Researcher: The binder covers a mostly helical patch on an SCP2 domain-containing protein from Actinomycetes, a greasy surface with charged edges.

The target sequence is MSDAQNRFEELRPVIDSTSGDDLVEQIAKQPEGIDGVLDLVFELTPSTFKAEKTRKQQGTFLYEISTPEGAKHYHVEIDHGECRIGKGIPAEHKVKIGVALPDFLQMTTGKLAGPQAFMTGKLKVSGNTFFAMKWRDWFSTL

The starting minibinder is QKSLAEKIFEALWDAFMKLLNKIEEEEDDDDDDDDFDFDEEDEEERDRLLSELFKIFFKFMRELFDFFNQ

The two are predicted to dock like this:
Amino acid sequence: MSDAQNRFEELRPVIDSTSGDDLVEQIAKQPEGIDGVLDLVFELTPSTFKAEKTRKQQGTFLYEISTPEGAKHYHVEIDHGECRIGKGIPAEHKVKIGVALPDFLQMTTGKLAGPQAFMTGKLKVSGNTFFAMKWRDWFSTL
Amino acid sequence: QKSLAEKIFEALWDAFMKLLNKIEEEEDDDDDDDDFDFDEEDEEERDRLLSELFKIFFKFMRELFDFFNQ
């Protein structure tokens, strides 16, 4: 198990046992802070990628994660079986997914399912919504 | 913890997404052994159909979600 995966496993009980502002506070207290925890999540994301399901797919996801420190941006580029993660706003994106930090983290552990988050208004999706929903097929939870 | 209603909702969501993805893939792989290319009208109709099916699916799932949460 990688150092990154080991670190995430330390965070998992906190993410799953708290929510909302309490979870944000717990994450902000971590040595790496909100940015470091988000960097960790996106560093691990490629390890869950199911390349074989994207052979005929191309497009970029833009995540806009709302935090008390301001919005944080990460992008995930899918290109015919390959996945590249970047920090910041990309030149182009097929879909933008807006979400608050605690909801995002609980989605990464699987405590909050994507369809439920969408139906309860926790995901603000703009652009190609069908493409957004393919994330569940292409990436596992951490 | 997920309720039974949430589990059923998610299973239906996943099933519909699988169906839509399957339709998308089969239209890309028309393999009747002659070198037949999809014409522009067939591809355009497929994309329009998939877009409309997704809208119907989303509307149905919204109503189902509301039903489970009344």

Modeller: The target's P115, F118, M119, F130 and M133 form the greasy part, flanked by K134, R136 and D137. Two binder helices lie across it. All structures and outcomes here are computed, and none comes from an assay.

Researcher: Would a mutant with M17I and F58W be preferred over the starting design?

Modeller: No, it is predicted to bind worse. Originally, M17 on the binder's first helix touches the target's F130 and M133, while F58 on the second meets F118 and M119. The mutant has no reliable placement. Branching or extra bulk may fit poorly, but the two changes can't be separated.

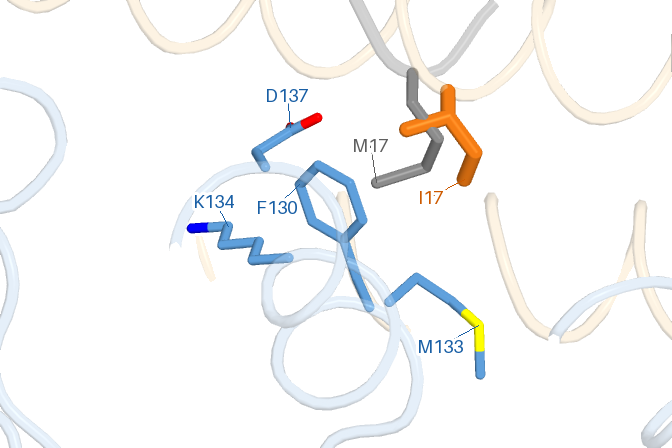
M17I near target F130, M133, K134 and D137, with the old side chain gray, the new one orange and target residues blue. In every panel, a dashed line is a polar contact in that particular model; a bond that most other predictions lack is treated as absent in the text.

Researcher: Suppose someone swaps in E24M. Is that an upgrade?

Modeller: No, a large predicted downgrade. E24, on the first helix, forms a salt bridge with the target's K134. Methionine has no charge to offer, which may be why no dependable complex emerges.

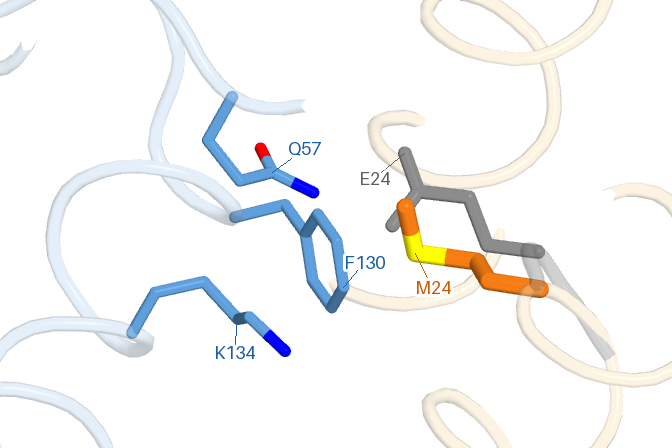
E24M beside target Q57, F130 and K134.

Researcher: Is E10D worth keeping?

Modeller: Not especially; computed binding barely changes. The shorter acid gives up a first-helix contact with the target's A113, while the binder's L50 picks up target F130. The A113 contact seems dispensable.

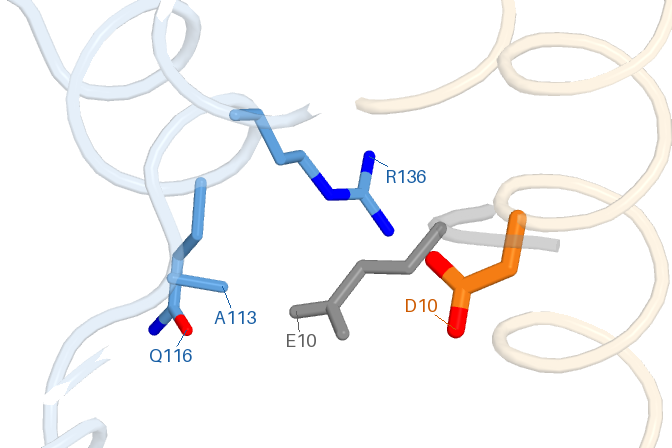
E10D with target A113, Q116 and R136.

Researcher: Is the D14M mutant worse at binding?

Modeller: Yes, it is predicted to be worse. D14, on the first helix, pairs with the target's R136. Methionine can't make that salt bridge, and the binder's position becomes uncertain, suggesting that the charge matters.

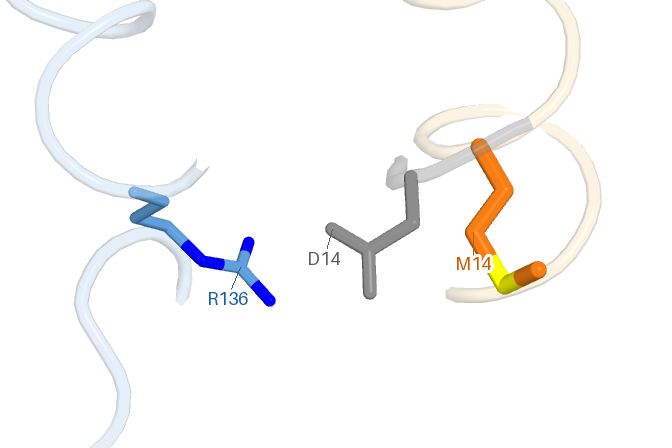
D14M beside target R136.

Researcher: How do K2R and E24K together change binding?

Modeller: They erode it badly in the prediction, leaving no trustworthy arrangement. K2 sits in a binder loop without lasting target contact. E24K would put a positive charge by the target's K134, so it is the likelier cause, though it isn't tested alone.

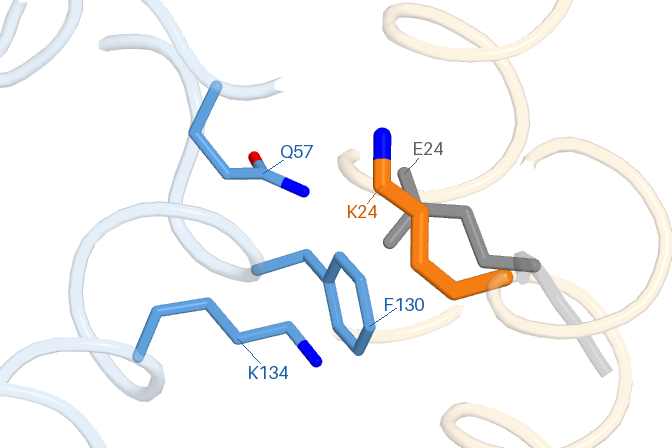
E24K near target Q57, F130 and K134.

Researcher: Would F9I be preferred?

Modeller: No; neither version is predicted to bind better. On the first helix, F9 rests against the target's P115, Q116 and M119, whereas isoleucine only grazes the last two. The binder's E6, F54 and M61 gain contacts, perhaps compensating.

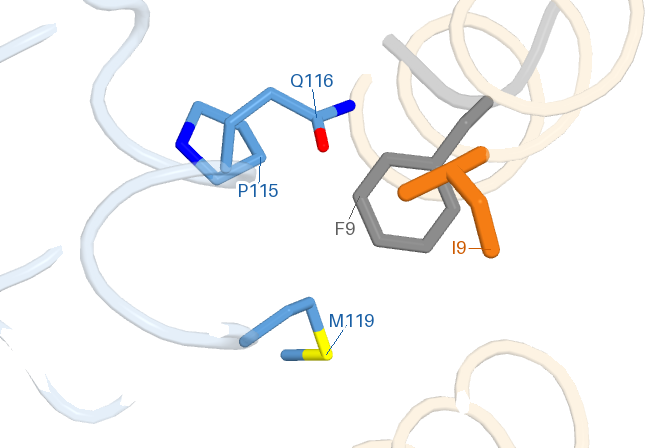
F9I with target P115, Q116 and M119.

Researcher: Would swapping in S51D be an upgrade?

Modeller: Yes, a predicted upgrade, and it becomes the working design. On the second helix, serine makes no persistent contact. Aspartate nestles against the target's N128 and hydrogen-bonds to the backbone of T129 and F130. Those residues begin a helix, where exposed backbone NH groups typically welcome a carboxylate. The binder's D47 also gains a salt bridge to target K94, and its L50 and F54 reach F130 and F118, respectively.

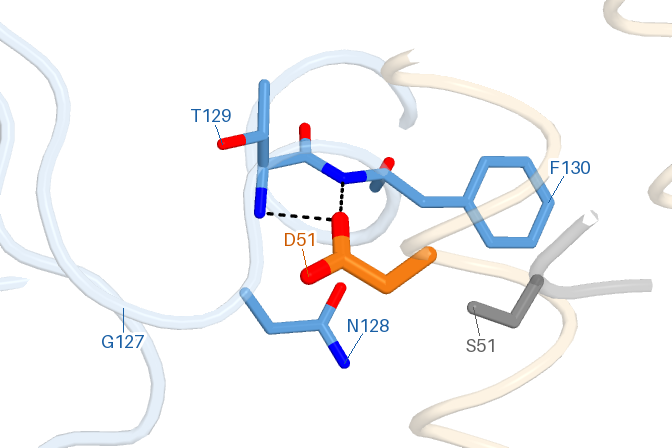
S51D beside target G127, N128, T129 and F130.

Researcher: Is K7R worth adding to that?

Modeller: Not especially; modelled binding stays about level. Neither side chain engages the target from this first-helix position, and the charge is unchanged.

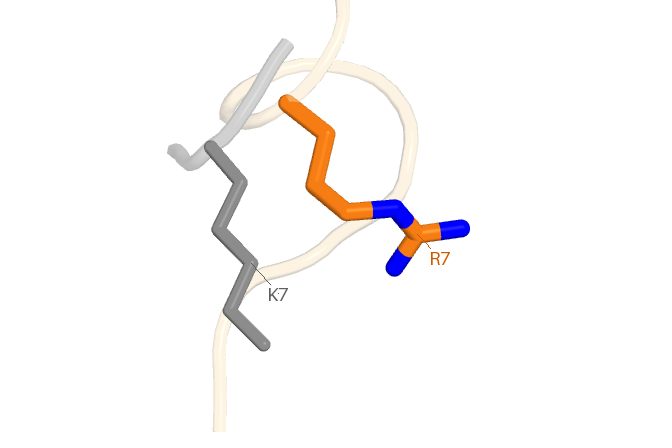
K7R, with no target residue close enough to draw.

Researcher: Is a mutant with D30N and K55Y worse than the working design?

Modeller: Yes, by prediction. D30, in a binder loop, brushes the target's K56, and K55, on the second helix, brushes G127 and T129. Neither replacement keeps those touches. Such light contacts hardly explain the decline, and either change could be responsible.

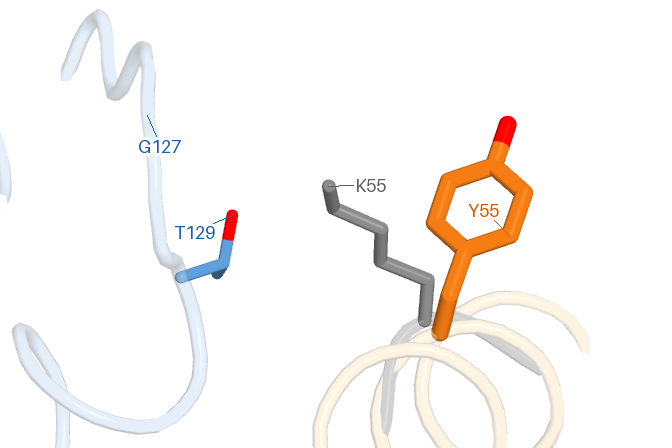
K55Y near target G127 and T129.

Researcher: What does W13F do to binding?

Modeller: It leaves predicted binding about as is. The smaller ring on the first helix keeps the target's P115 and M133 and trades M119 for R136, while the binder's F54 loses target F118. Either aromatic seems to serve, and the working design keeps tryptophan.

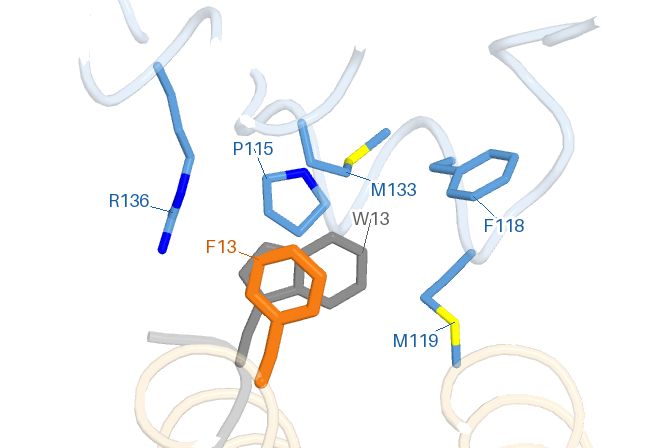
W13F among target P115, F118, M119, M133 and R136.

Researcher: Would M17R with D47Q be preferred?

Modeller: No, the working design is expected to bind far better, and the mutant finds no convincing position. M17 lies against the target's F130, M133 and K134, probably an awkward place for a positive charge. D47Q also removes the second helix's acid partner for target K94. Either or both could matter.

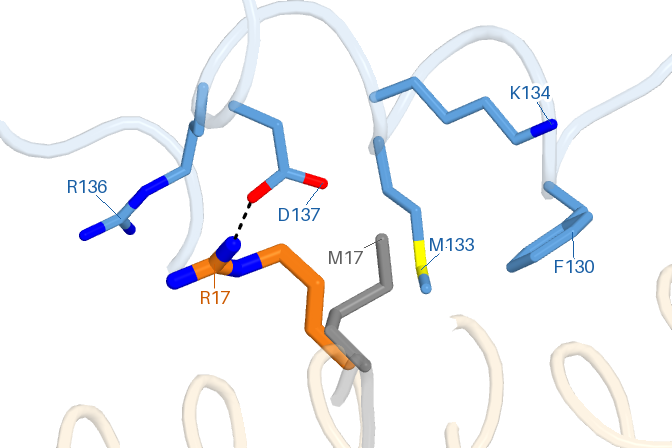
M17R with target F130, M133, K134, R136 and D137.

Researcher: Suppose F65Y goes in. An upgrade?

Modeller: No, more of a wash in the prediction. This second-helix ring still meets the target's M119 but loses T120. The added hydroxyl appears to bring nothing.

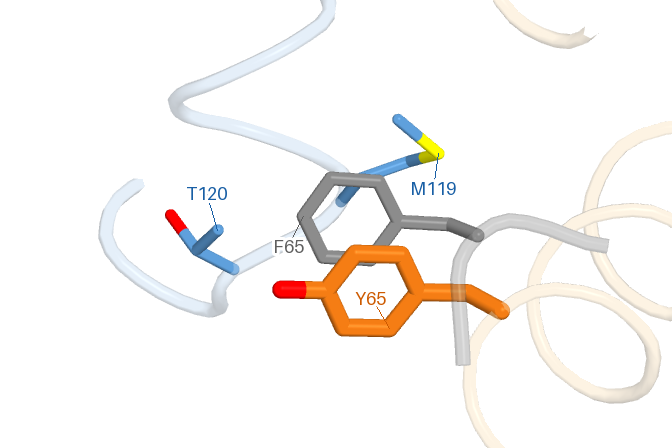
F65Y beside target M119 and T120.

Researcher: Would D47W and M61L be worth adopting?

Modeller: No, computed binding declines. Tryptophan spreads over the target's K94, F130, F131 and K134 and makes a backbone hydrogen bond with N128, but the K94 salt bridge is gone. Farther along the second helix, leucine touches target M119 as methionine does. The lost charge pair may outweigh the broader contact, though M61L can't be cleared.

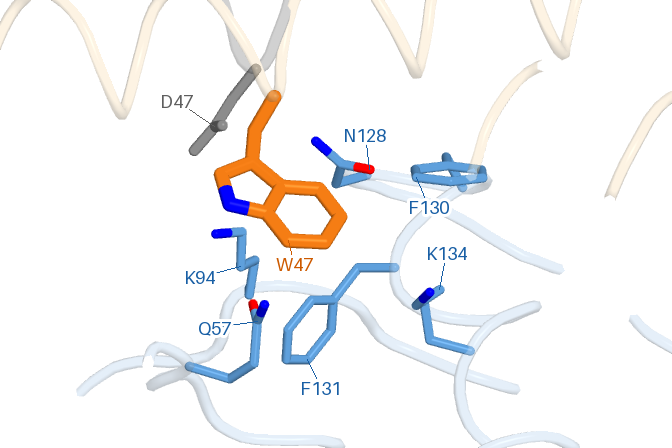
D47W with target Q57, K94, N128, F130, F131 and K134.

Researcher: Is the mutant with N21R and D51S worse?

Modeller: Yes, far worse in the modelling. On the first helix, arginine turns a hydrogen bond with the target's D137 into a salt bridge. Serine, however, loses the backbone bonds to T129 and F130 and only skims that region. Undoing S51D plausibly hurts, but N21R may contribute too.

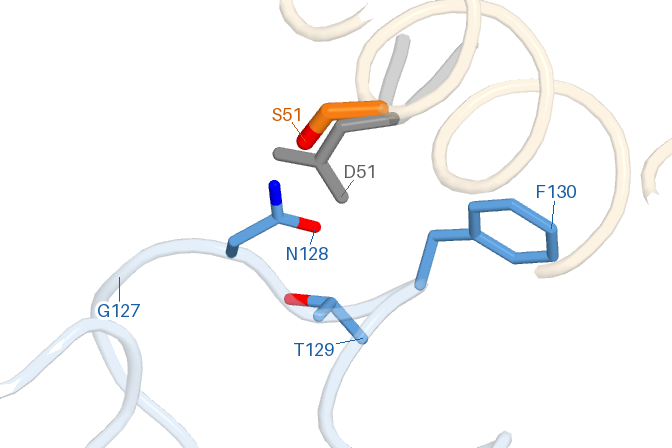
D51S near target G127, N128, T129 and F130.

Researcher: How does E24L affect binding?

Modeller: It erodes predicted binding. Leucine reaches the target's F130 but gives up glutamate's hydrogen bond to Q57 and salt bridge to K134. New contacts from the binder's N21 and E43 don't make up for it. As with methionine and lysine here, the missing acid is a likely reason.

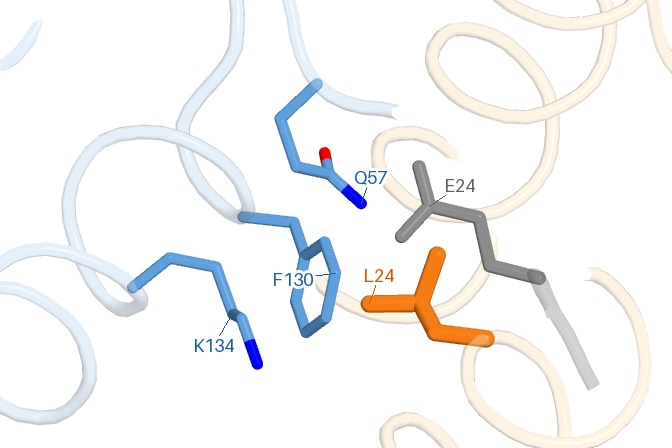
E24L with target Q57, F130 and K134.

Researcher: Would E10D and W13F together be preferred?

Modeller: Yes, this mutant is predicted to bind better, and both changes join the working design. Position 10 has no stable target contact before or after. Phenylalanine again exchanges the target's M119 for R136, and the binder's D29 gains a salt bridge to target K56. Each change is about neutral separately, and the contacts don't clearly explain their joint benefit.

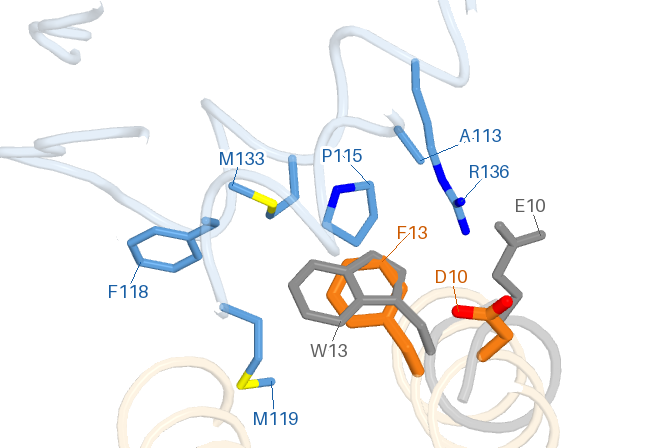
W13F and E10D with target A113, P115, F118, M119, M133 and R136.

Researcher: Would F54M be an upgrade on that?

Modeller: Yes, a large predicted upgrade, and it is carried forward. On the second helix, methionine touches the same target residues as the ring: T129, F130 and M133. Meanwhile, the binder's F58 gains P115 and T129, and its E6 gains a backbone hydrogen bond with Q116. A slimmer, flexible side chain may let the helices settle better, even though D29 loses its salt bridge and D51 its bond to target F130.

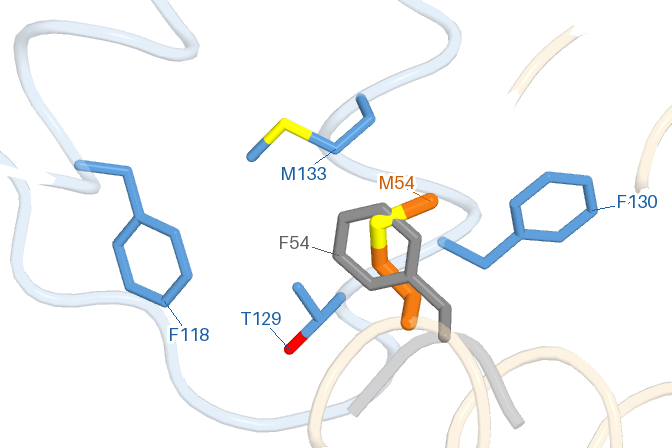
F54M among target F118, T129, F130 and M133.

Researcher: Are D51N and F58L worth keeping?

Modeller: No, predicted binding declines. Asparagine retains aspartate's contacts with the target's N128 and T129, without the charge. Leucine keeps F118 and M133 but loses P115, M119 and T129, and the binder's E6 and F9 lose contacts too. Thinner packing is a plausible cause, but so is the missing charge.

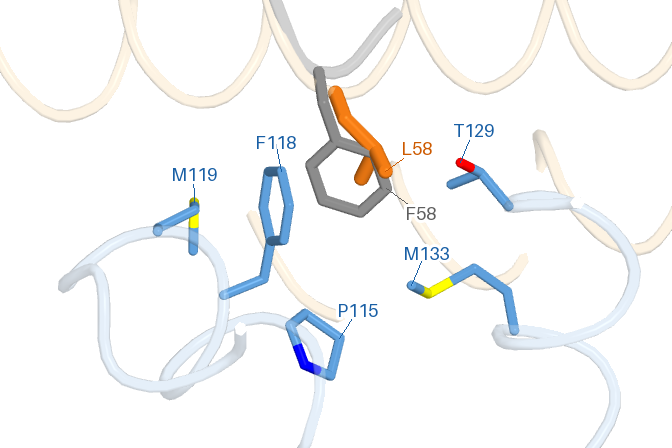
F58L with target P115, F118, M119, T129 and M133.

Researcher: Is a mutant with F13L and D51T worse?

Modeller: Yes, it is predicted to be far worse. Leucine keeps the target's P115 and R136 but loses M133. Threonine hydrogen-bonds to N128 instead of the T129 backbone. The binder's E6 and N21 also lose hydrogen bonds. Neither change is isolated, so the blame can't be assigned.

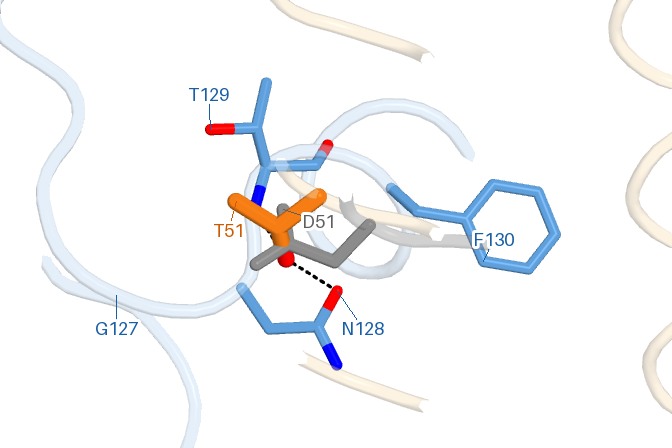
D51T beside target G127, N128, T129 and F130.

Researcher: Which design comes out best overall?

Modeller: The one carrying E10D, W13F, S51D and F54M. It is predicted to bind far better than the start, with a confidently modelled interface.

Its sequence is QKSLAEKIFDALFDAFMKLLNKIEEEEDDDDDDDDFDFDEEDEEERDRLLDELMKIFFKFMRELFDFFNQ

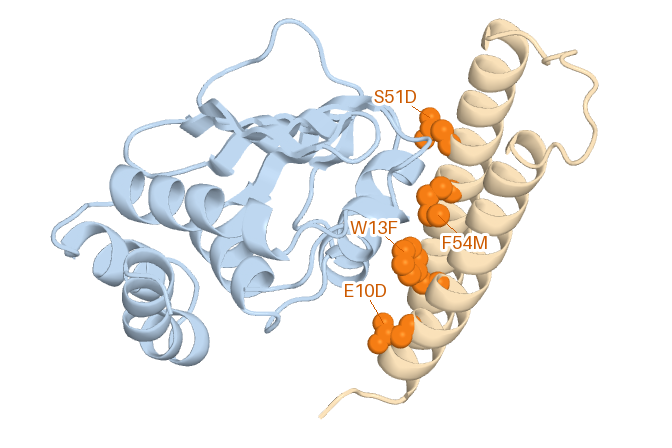
The final complex, with the target pale blue, the binder pale orange and side chains that differ from the start as orange spheres.

Researcher: What does this target want from a binder?

Modeller: The predictions favor a hydrophobic centre ringed by acids. The binder's F13, M17, M54 and F58 cover the target's greasy patch, with flexible methionine preferred to phenylalanine at 54. Keeping an aromatic at 13 and the original residues at 17 and 58 looks prudent, though that rests on paired changes. Binder positions 9 and 65 tolerate the similar side chains tried.

Around that centre, the predictions favor D51 against the target's T129 backbone, D14 against R136, E24 against K134 and, less certainly, D47 against K94. They argue against trading those acids for greasy, neutral or positive side chains, even when the replacement touches more of the target.